# A nanobody against a Rotaria PB1 domain-containing protein

The surface this nanobody covers is mostly β-strand, with a short loop and a mix of charged and nonpolar side chains. It belongs to a PB1 domain-containing protein from Rotaria, and the sequence here may be just one domain of it. All structures and effects on binding below are computed predictions, not measurements.

Target sequence: MANQLDVLATIEANLQQAIQRKKPQEQIKTLKFEFDGQIRACCLSKSFTYSDLLQCIKKLFGHRILLSIDLIQCLFSRDNILRLSITNDEDLNKVLAISEINGSNKLNFLLIRKKSHIILLHLYC

Starting nanobody: QVKLEESGGGLVQAGRSLRLSCAASEHTFSNYDMGWFRQAPGKERESVAVIDSDGEFKSYADSVKGRFTISRDNAKKTLYLQMNSLKPEDTAVYYCAAIDDYTGIPVSWGQGTQVTVSS

A model of the two together, with the target as the first chain:
């Protein structure tokens, strides 16, 4: 069901992000997101906010799937065991604290479609 | 440049299983995200499953979740796809791909292996 507009926007966002944000310093977090058979990545500073996270998600996936945050749930995921829903800065700060304890600069996120209005997802082409 | 060779395809009855393998020739295999893609006749090639370079993070197309499992063995430079509960709709040529982990763009492809699921 991927259409050409979706694919082109995805490719361009990925290329721009990879080129501009590839500064793997000790103060940089690498964020990976999975959605529907894709893994995409961006880099943000160690102290990023929930607003920064949403902007990254929008940049990577946003022109169709994330036109409204109400359509997507974001979960932090570690080792397929720990999963924490992220909806605000308070939630994110728990994740960043876990990341610091583990010494990890890589954060994995699951993006999940919310259950209602499957029709709206198809129409947002 | 990663050279990739798929194996394990074939003809199988619906409801049965197949396991695909993809052998890489380069020690840099562990630097790439890896994926399985498929292309049915008359359709666009689509992502089936992706696994990140250290094997920690995986993503599946909605159509295969719960039935297919992607895995990798970096020491053996091999990517796997376990395909259970196969359906006629899974019939396609399956391709292994090495993926740039920052762009999400496949940069190397295998030649493909045919999977045919009969009803």

Numbering runs sequentially along each chain, with no antibody scheme. At the start, the binder's CDR2 makes most of the contacts: D52 and D54 pair with target K106, F57 lies across the strands, and S59 and nearby Y60 meet the loop at target G37. Binder D33 in CDR1 pairs with target K32, and binder Y102 in CDR3 rests on target C43.

1. The predicted consequence of F to L at position 57 is stronger binding. The phenylalanine lies against target K32, F33, E34, I39, N108 and L110, and leucine keeps all but F33 and L110. Elsewhere, binder Y102 picks up target A41, while binder D62 loses a backbone hydrogen bond to target D36. A smaller nonpolar side chain may simply sit more comfortably here. This becomes the working design.

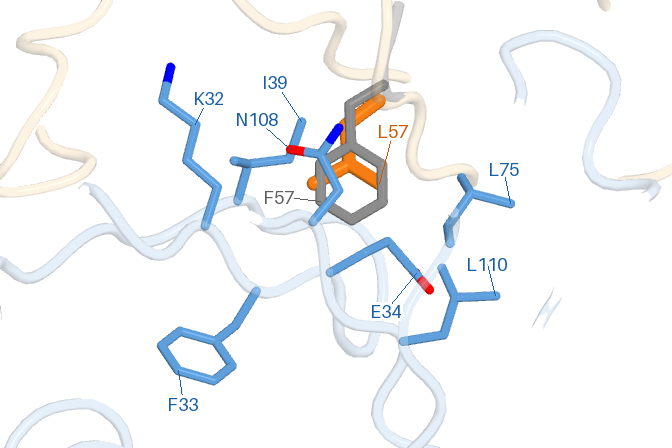
F to L at position 57 among target K32, E34, I39 and N108, with the old side chain gray, the new one orange and target residues blue. Here and below, any dashes link polar atoms that lie close in one sampled model; the text counts only contacts that most of the models share.

2. With D to T at position 52 and D to S at position 54 in place, the binder is predicted to fall far short of the working design. The aspartates form salt bridges with target K106, and the variant cannot be placed reliably. Losing negative charge beside that lysine is a plausible cause, though the swaps cannot be judged separately.

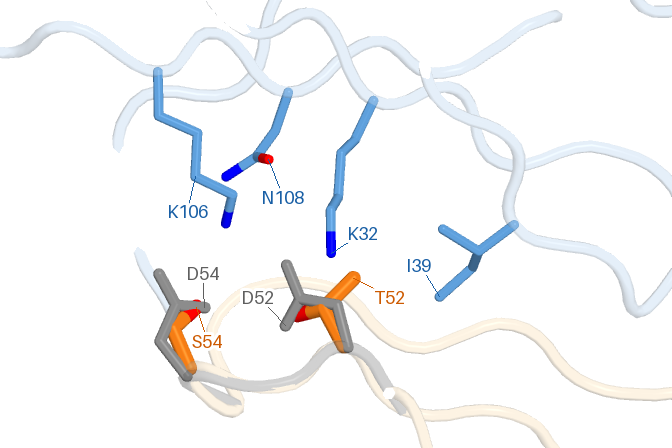
D to T at position 52 and D to S at position 54, laid onto the earlier pose near target K32 and K106.

3. Here is how E to P at position 56 with L to P at position 57 comes out: modelled binding is far worse. Binder E56 pairs with target K106 and hydrogen-bonds to N108, while binder L57 covers target I39 and its neighbours. No dependable pose emerges with the prolines, which remove those side chains and may also distort CDR2.

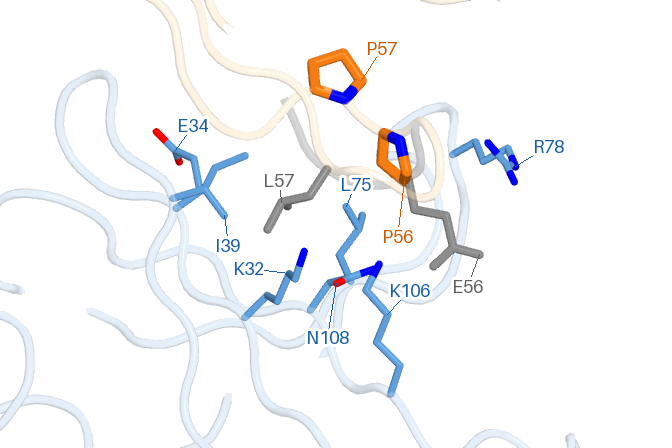
E to P at position 56 and L to P at position 57, overlaid on the earlier pose beside target I39, K106 and N108.

4. The computed result of D to Q at position 52 and S to D at position 59 is much weaker binding, with the complex left uncertain. Glutamine lacks the charge with which binder D52 meets target K106. Binder S59 hydrogen-bonds to target E34 and the backbone of G37 and Q38, so an aspartate there would face another acid. Either swap could be responsible.

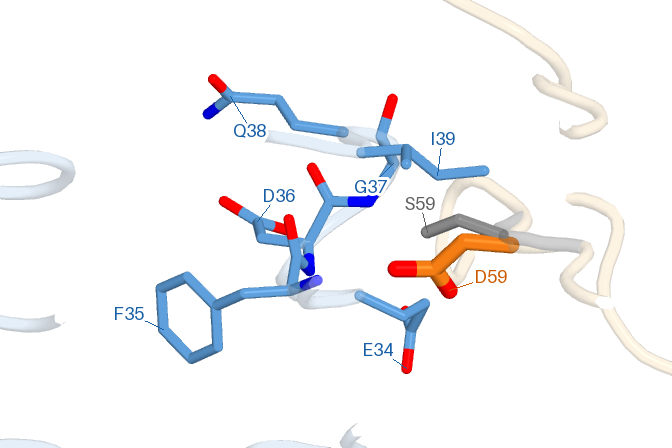
S to D at position 59, set on the earlier pose against target E34, G37 and Q38.

5. With L to Y at position 57, the binder is expected to trail the working design by a wide margin. Leucine nestles among target K32, E34, I39 and N108, whereas the tyrosine variant finds no convincing placement. Phenylalanine does fit here, so the ring alone is an unlikely explanation. The hydroxyl probably adds length and polarity that this spot cannot accommodate.

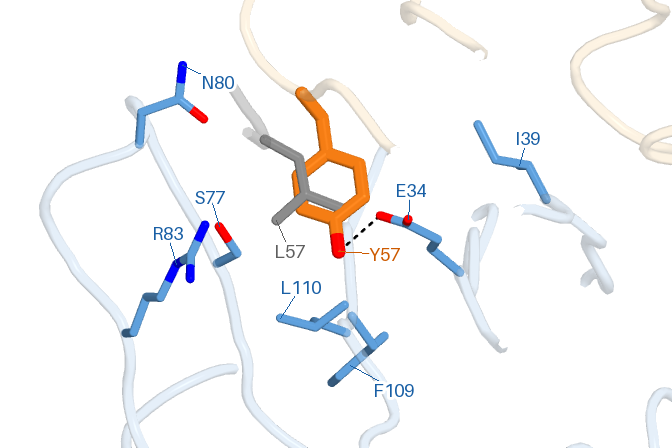
L to Y at position 57, shown with target E34, I39, F109 and L110.

6. As for D to E at position 33 with E to M at position 56, the variant is predicted to bind far worse. One swap lengthens the acid paired with target K32, and the other removes the carboxylate that engages target K106 and N108. There is no trustworthy pose to show which matters more.

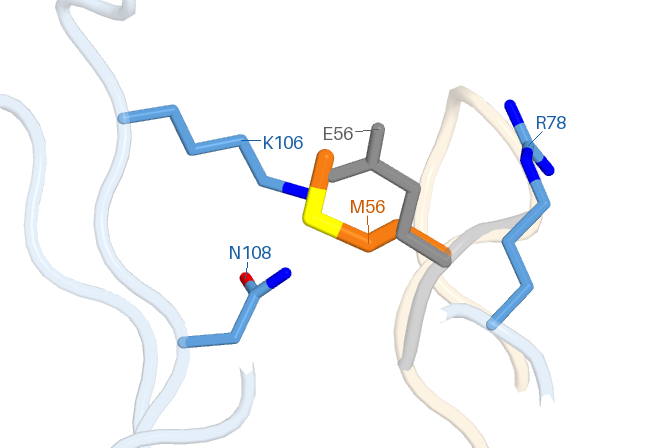
E to M at position 56, laid onto the earlier pose near target R78, K106 and N108.

7. The modelled consequence of L to N at position 57 and D to W at position 101 is greatly weakened binding. Asparagine puts a polar amide where leucine covers target I39, and tryptophan replaces a salt bridge to target K32 with a bulky ring. Both could be costly, but the variant's placement is too uncertain to read new contacts.

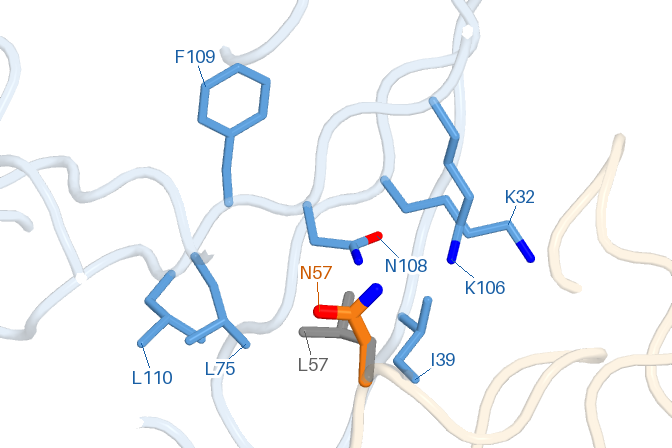
L to N at position 57, overlaid on the earlier pose among target K32, I39 and N108.

8. With S to D at position 53 and D to S at position 101 in place, the binder is predicted to outbind the working design. Binder S53 only grazes target K32, but D53 forms salt bridges with K32 and K106. Position 101 gives up its own bridge to K32, and the serine lies against target R40, with backbone hydrogen bonds to R40 and A41. Binder D52 gains target I39, while binder S47 and L57 let go of target G37 and E34, respectively. My reading is that CDR2 takes over the lysine and frees CDR3 to join the strand, though neither swap is tested alone. Both are carried forward.

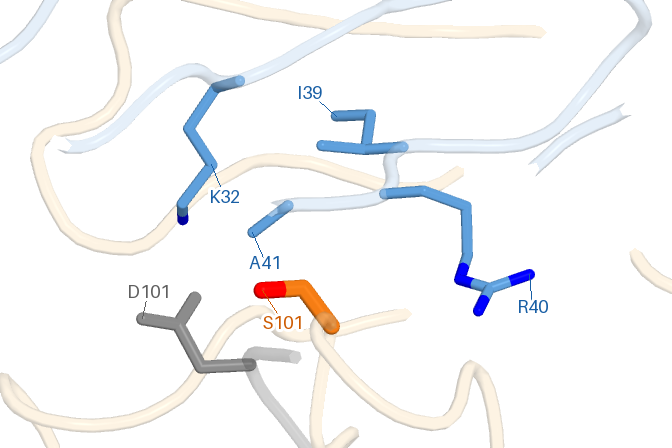
D to S at position 101, with target K32, I39, R40 and A41.

9. Here is the verdict on D to E at position 33 alone: computed binding is worse. The aspartate pairs with target K32, whereas the glutamate leans on target I39 and loses the salt bridge. The charge is unchanged, so the extra methylene presumably carries it out of position.

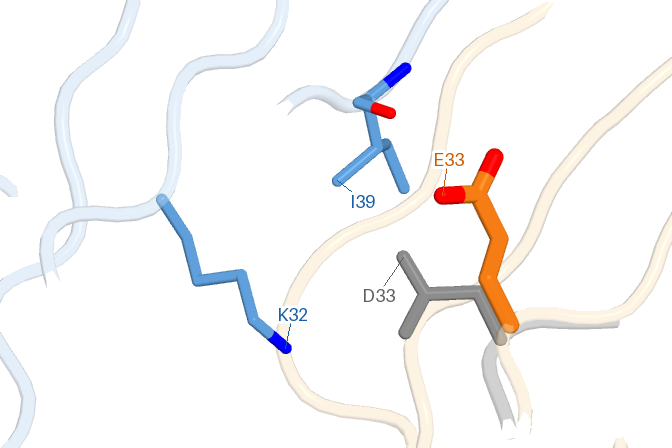
D to E at position 33 beside target K32 and I39.

10. The predicted effect of D to N at position 52 is much weaker binding. Binder D52 touches target I39 and pairs with K106, and with asparagine no reliable complex forms in the model. Since the amide is nearly the same shape, charge seems to be what counts. That also fits the threonine and glutamine variants of rounds 2 and 4.

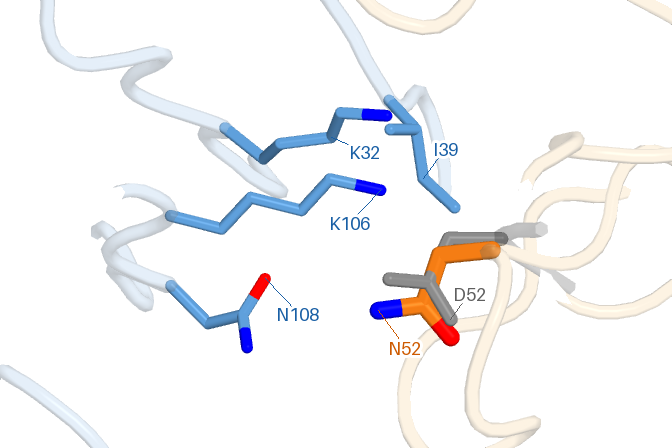
D to N at position 52, with target K32, I39, K106 and N108.

11. With S to D at position 101 and Y to T at position 102, the binder is expected to underperform the working design. Binder D101 recovers its salt bridge to target K32 and keeps the backbone bond to A41, but loses serine's contacts with R40. Binder Y102 has a backbone hydrogen bond to target R40 and spreads over A41, C42 and C43, while threonine merely brushes R40 and A41. The restored bridge apparently cannot make up for the looser hold on this strand.

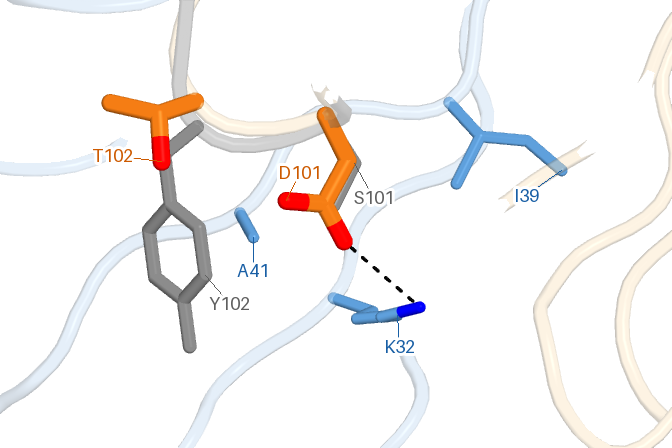
S to D at position 101 and Y to T at position 102 near target K32, I39 and A41, with the old binder laid onto the new pose.

12. Taking Y to T at position 102 by itself, the variant is predicted to bind worse. The ring's contact with target A41, C42 and C43 shrinks to a faint touch on A41, and binder S101 loses target R40. Gains elsewhere, such as binder S47 bonding to target G37 again, do not compensate. The tyrosine may therefore help hold its neighbour against the strand.

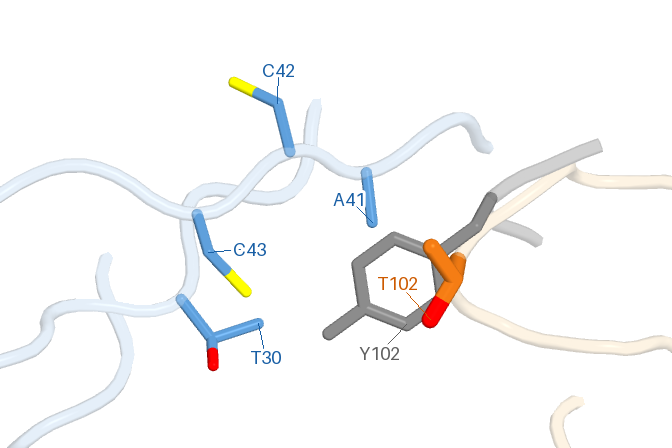
Y to T at position 102, with target T30, A41, C42 and C43.

13. The computed consequence of L to I at position 57 and G to N at position 104 is sharply weakened binding. Isoleucine keeps leucine's contacts with target K32, I39 and N108 and adds E34. Asparagine rests on target R40, which the glycine hardly reaches. These contacts do not explain the loss. A β-branched side chain or the removal of glycine might strain a loop, but that is conjecture.

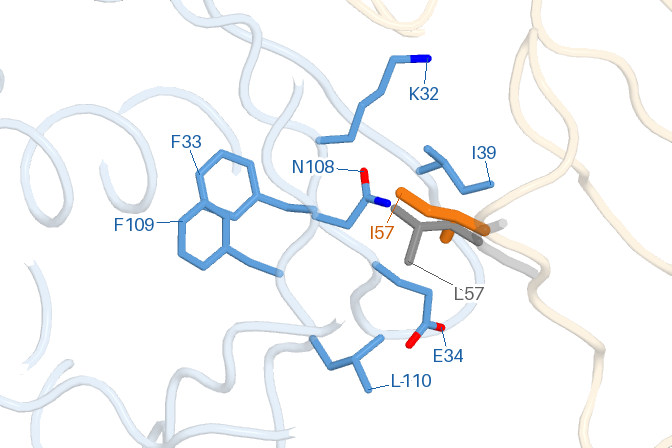
L to I at position 57 among target K32, E34, I39 and N108.

14. With S to D at position 59 and Y to F at position 102 in place, predicted binding falls far below that of the working design, and no clear pose emerges. Phenylalanine retains the ring that covers target A41 to C43, while aspartate again replaces a hydrogen-bond donor next to target E34. I suspect position 59, as round 4 shares that swap, but neither round isolates it.

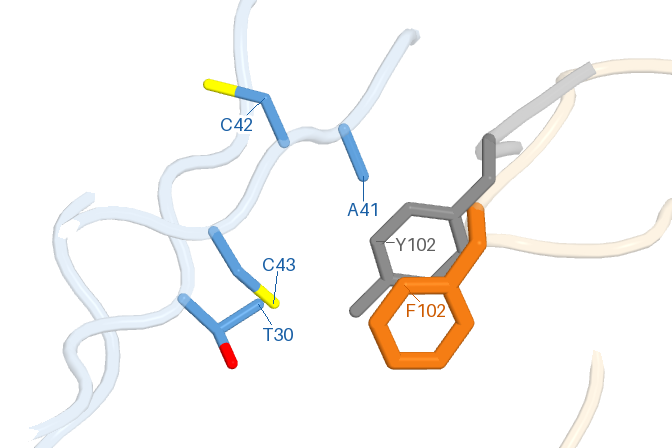
Y to F at position 102, set on the earlier pose by target A41, C42 and C43.

15. Here is how S to N at position 101 with G to K at position 104 fares: modelled binding is far worse. Asparagine could crowd the serine's close approach to target R40 and A41, and lysine brings positive charge near R40, where glycine makes little contact. Without a credible pose, both explanations remain guesses.

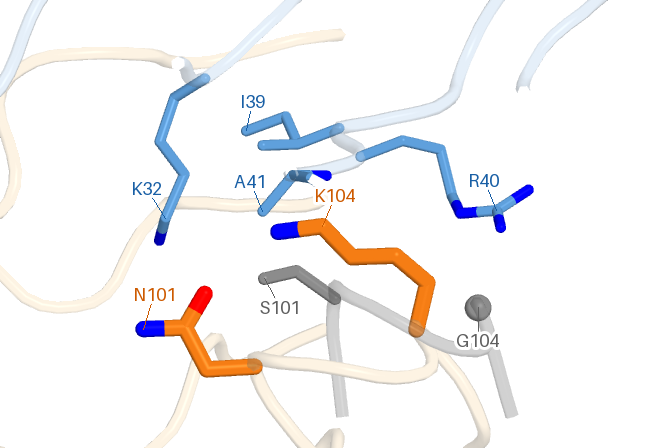
S to N at position 101 and G to K at position 104, laid onto the earlier pose near target R40 and A41.

16. The expected result of Y to S at position 102 and T to V at position 103 is weaker binding. Serine keeps the backbone hydrogen bond to target R40 but gives up the packing along A41, C42 and C43. Position 103 only skims R40 with either side chain, so the missing ring is the likelier cause.

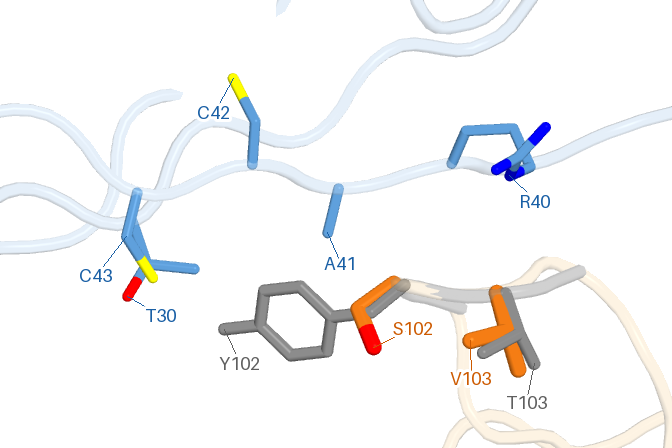
Y to S at position 102 and T to V at position 103, with target R40, A41, C42 and C43.

17. With D to N at position 54 and T to A at position 103, the binder is predicted to outbind the working design. Position 54 trades its salt bridge with target K106 for a hydrogen bond, and position 103 still scarcely meets target R40. Binder E56 regains its bridge to K106 and is no longer close to target D79, while binder L57 and D62 recover target E34 and R113, respectively. Thinning a crowded cluster of acids may let the rest settle better, though the alanine could also contribute. Both swaps are kept.

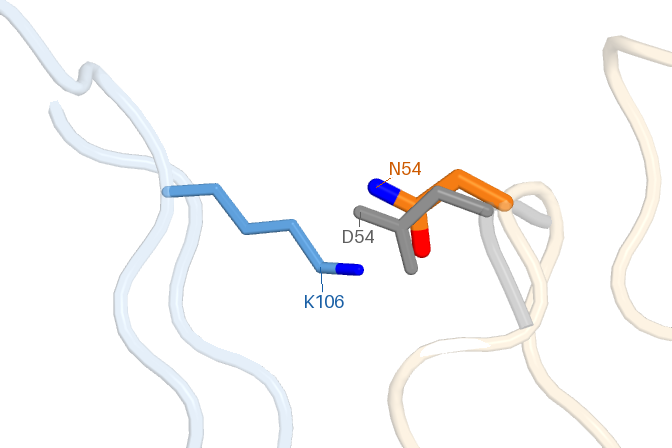
D to N at position 54 beside target K106.

The best design overall is that of round 17, which differs from the start by D53, N54, L57, S101 and A103. It is predicted to bind far better than the starting nanobody, with moderate confidence in the modelled interface.

Final nanobody: QVKLEESGGGLVQAGRSLRLSCAASEHTFSNYDMGWFRQAPGKERESVAVIDDNGELKSYADSVKGRFTISRDNAKKTLYLQMNSLKPEDTAVYYCAAIDSYAGIPVSWGQGTQVTVSS

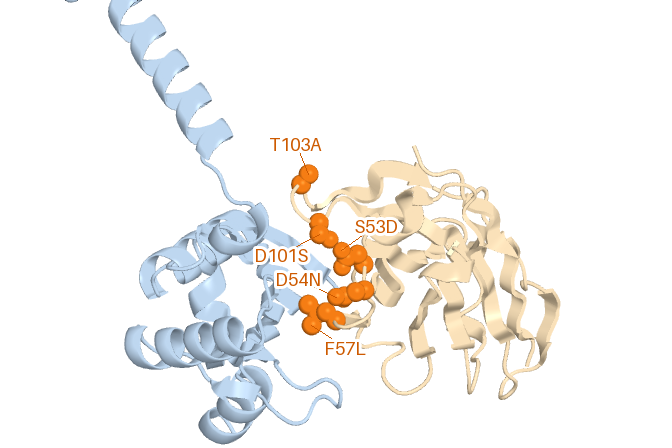
The whole final complex, with the target pale blue, the binder pale orange and the side chains that differ from the start as orange spheres.

For this target, the predictions favor well-placed acids facing its K32 and K106, supplied by binder D33, D52, D53 and E56. The evidence is clearest for the charge at position 52 and the shorter acid at 33, while 54 can be a neutral hydrogen-bonding residue. Over target I39, leucine is the best of the side chains tried at binder position 57. Small serines at 59 and 101 suit the close approaches to target E34 and G37 and to target R40 and A41, and tyrosine at 102 covers the target strand out to C43.

The predictions argue against neutralizing binder position 52, lengthening 33, putting tyrosine at 57 or shrinking 102. On the weaker evidence of paired swaps, they also disfavor prolines at 56 and 57, an acid at 59, and replacing the glycine at 104.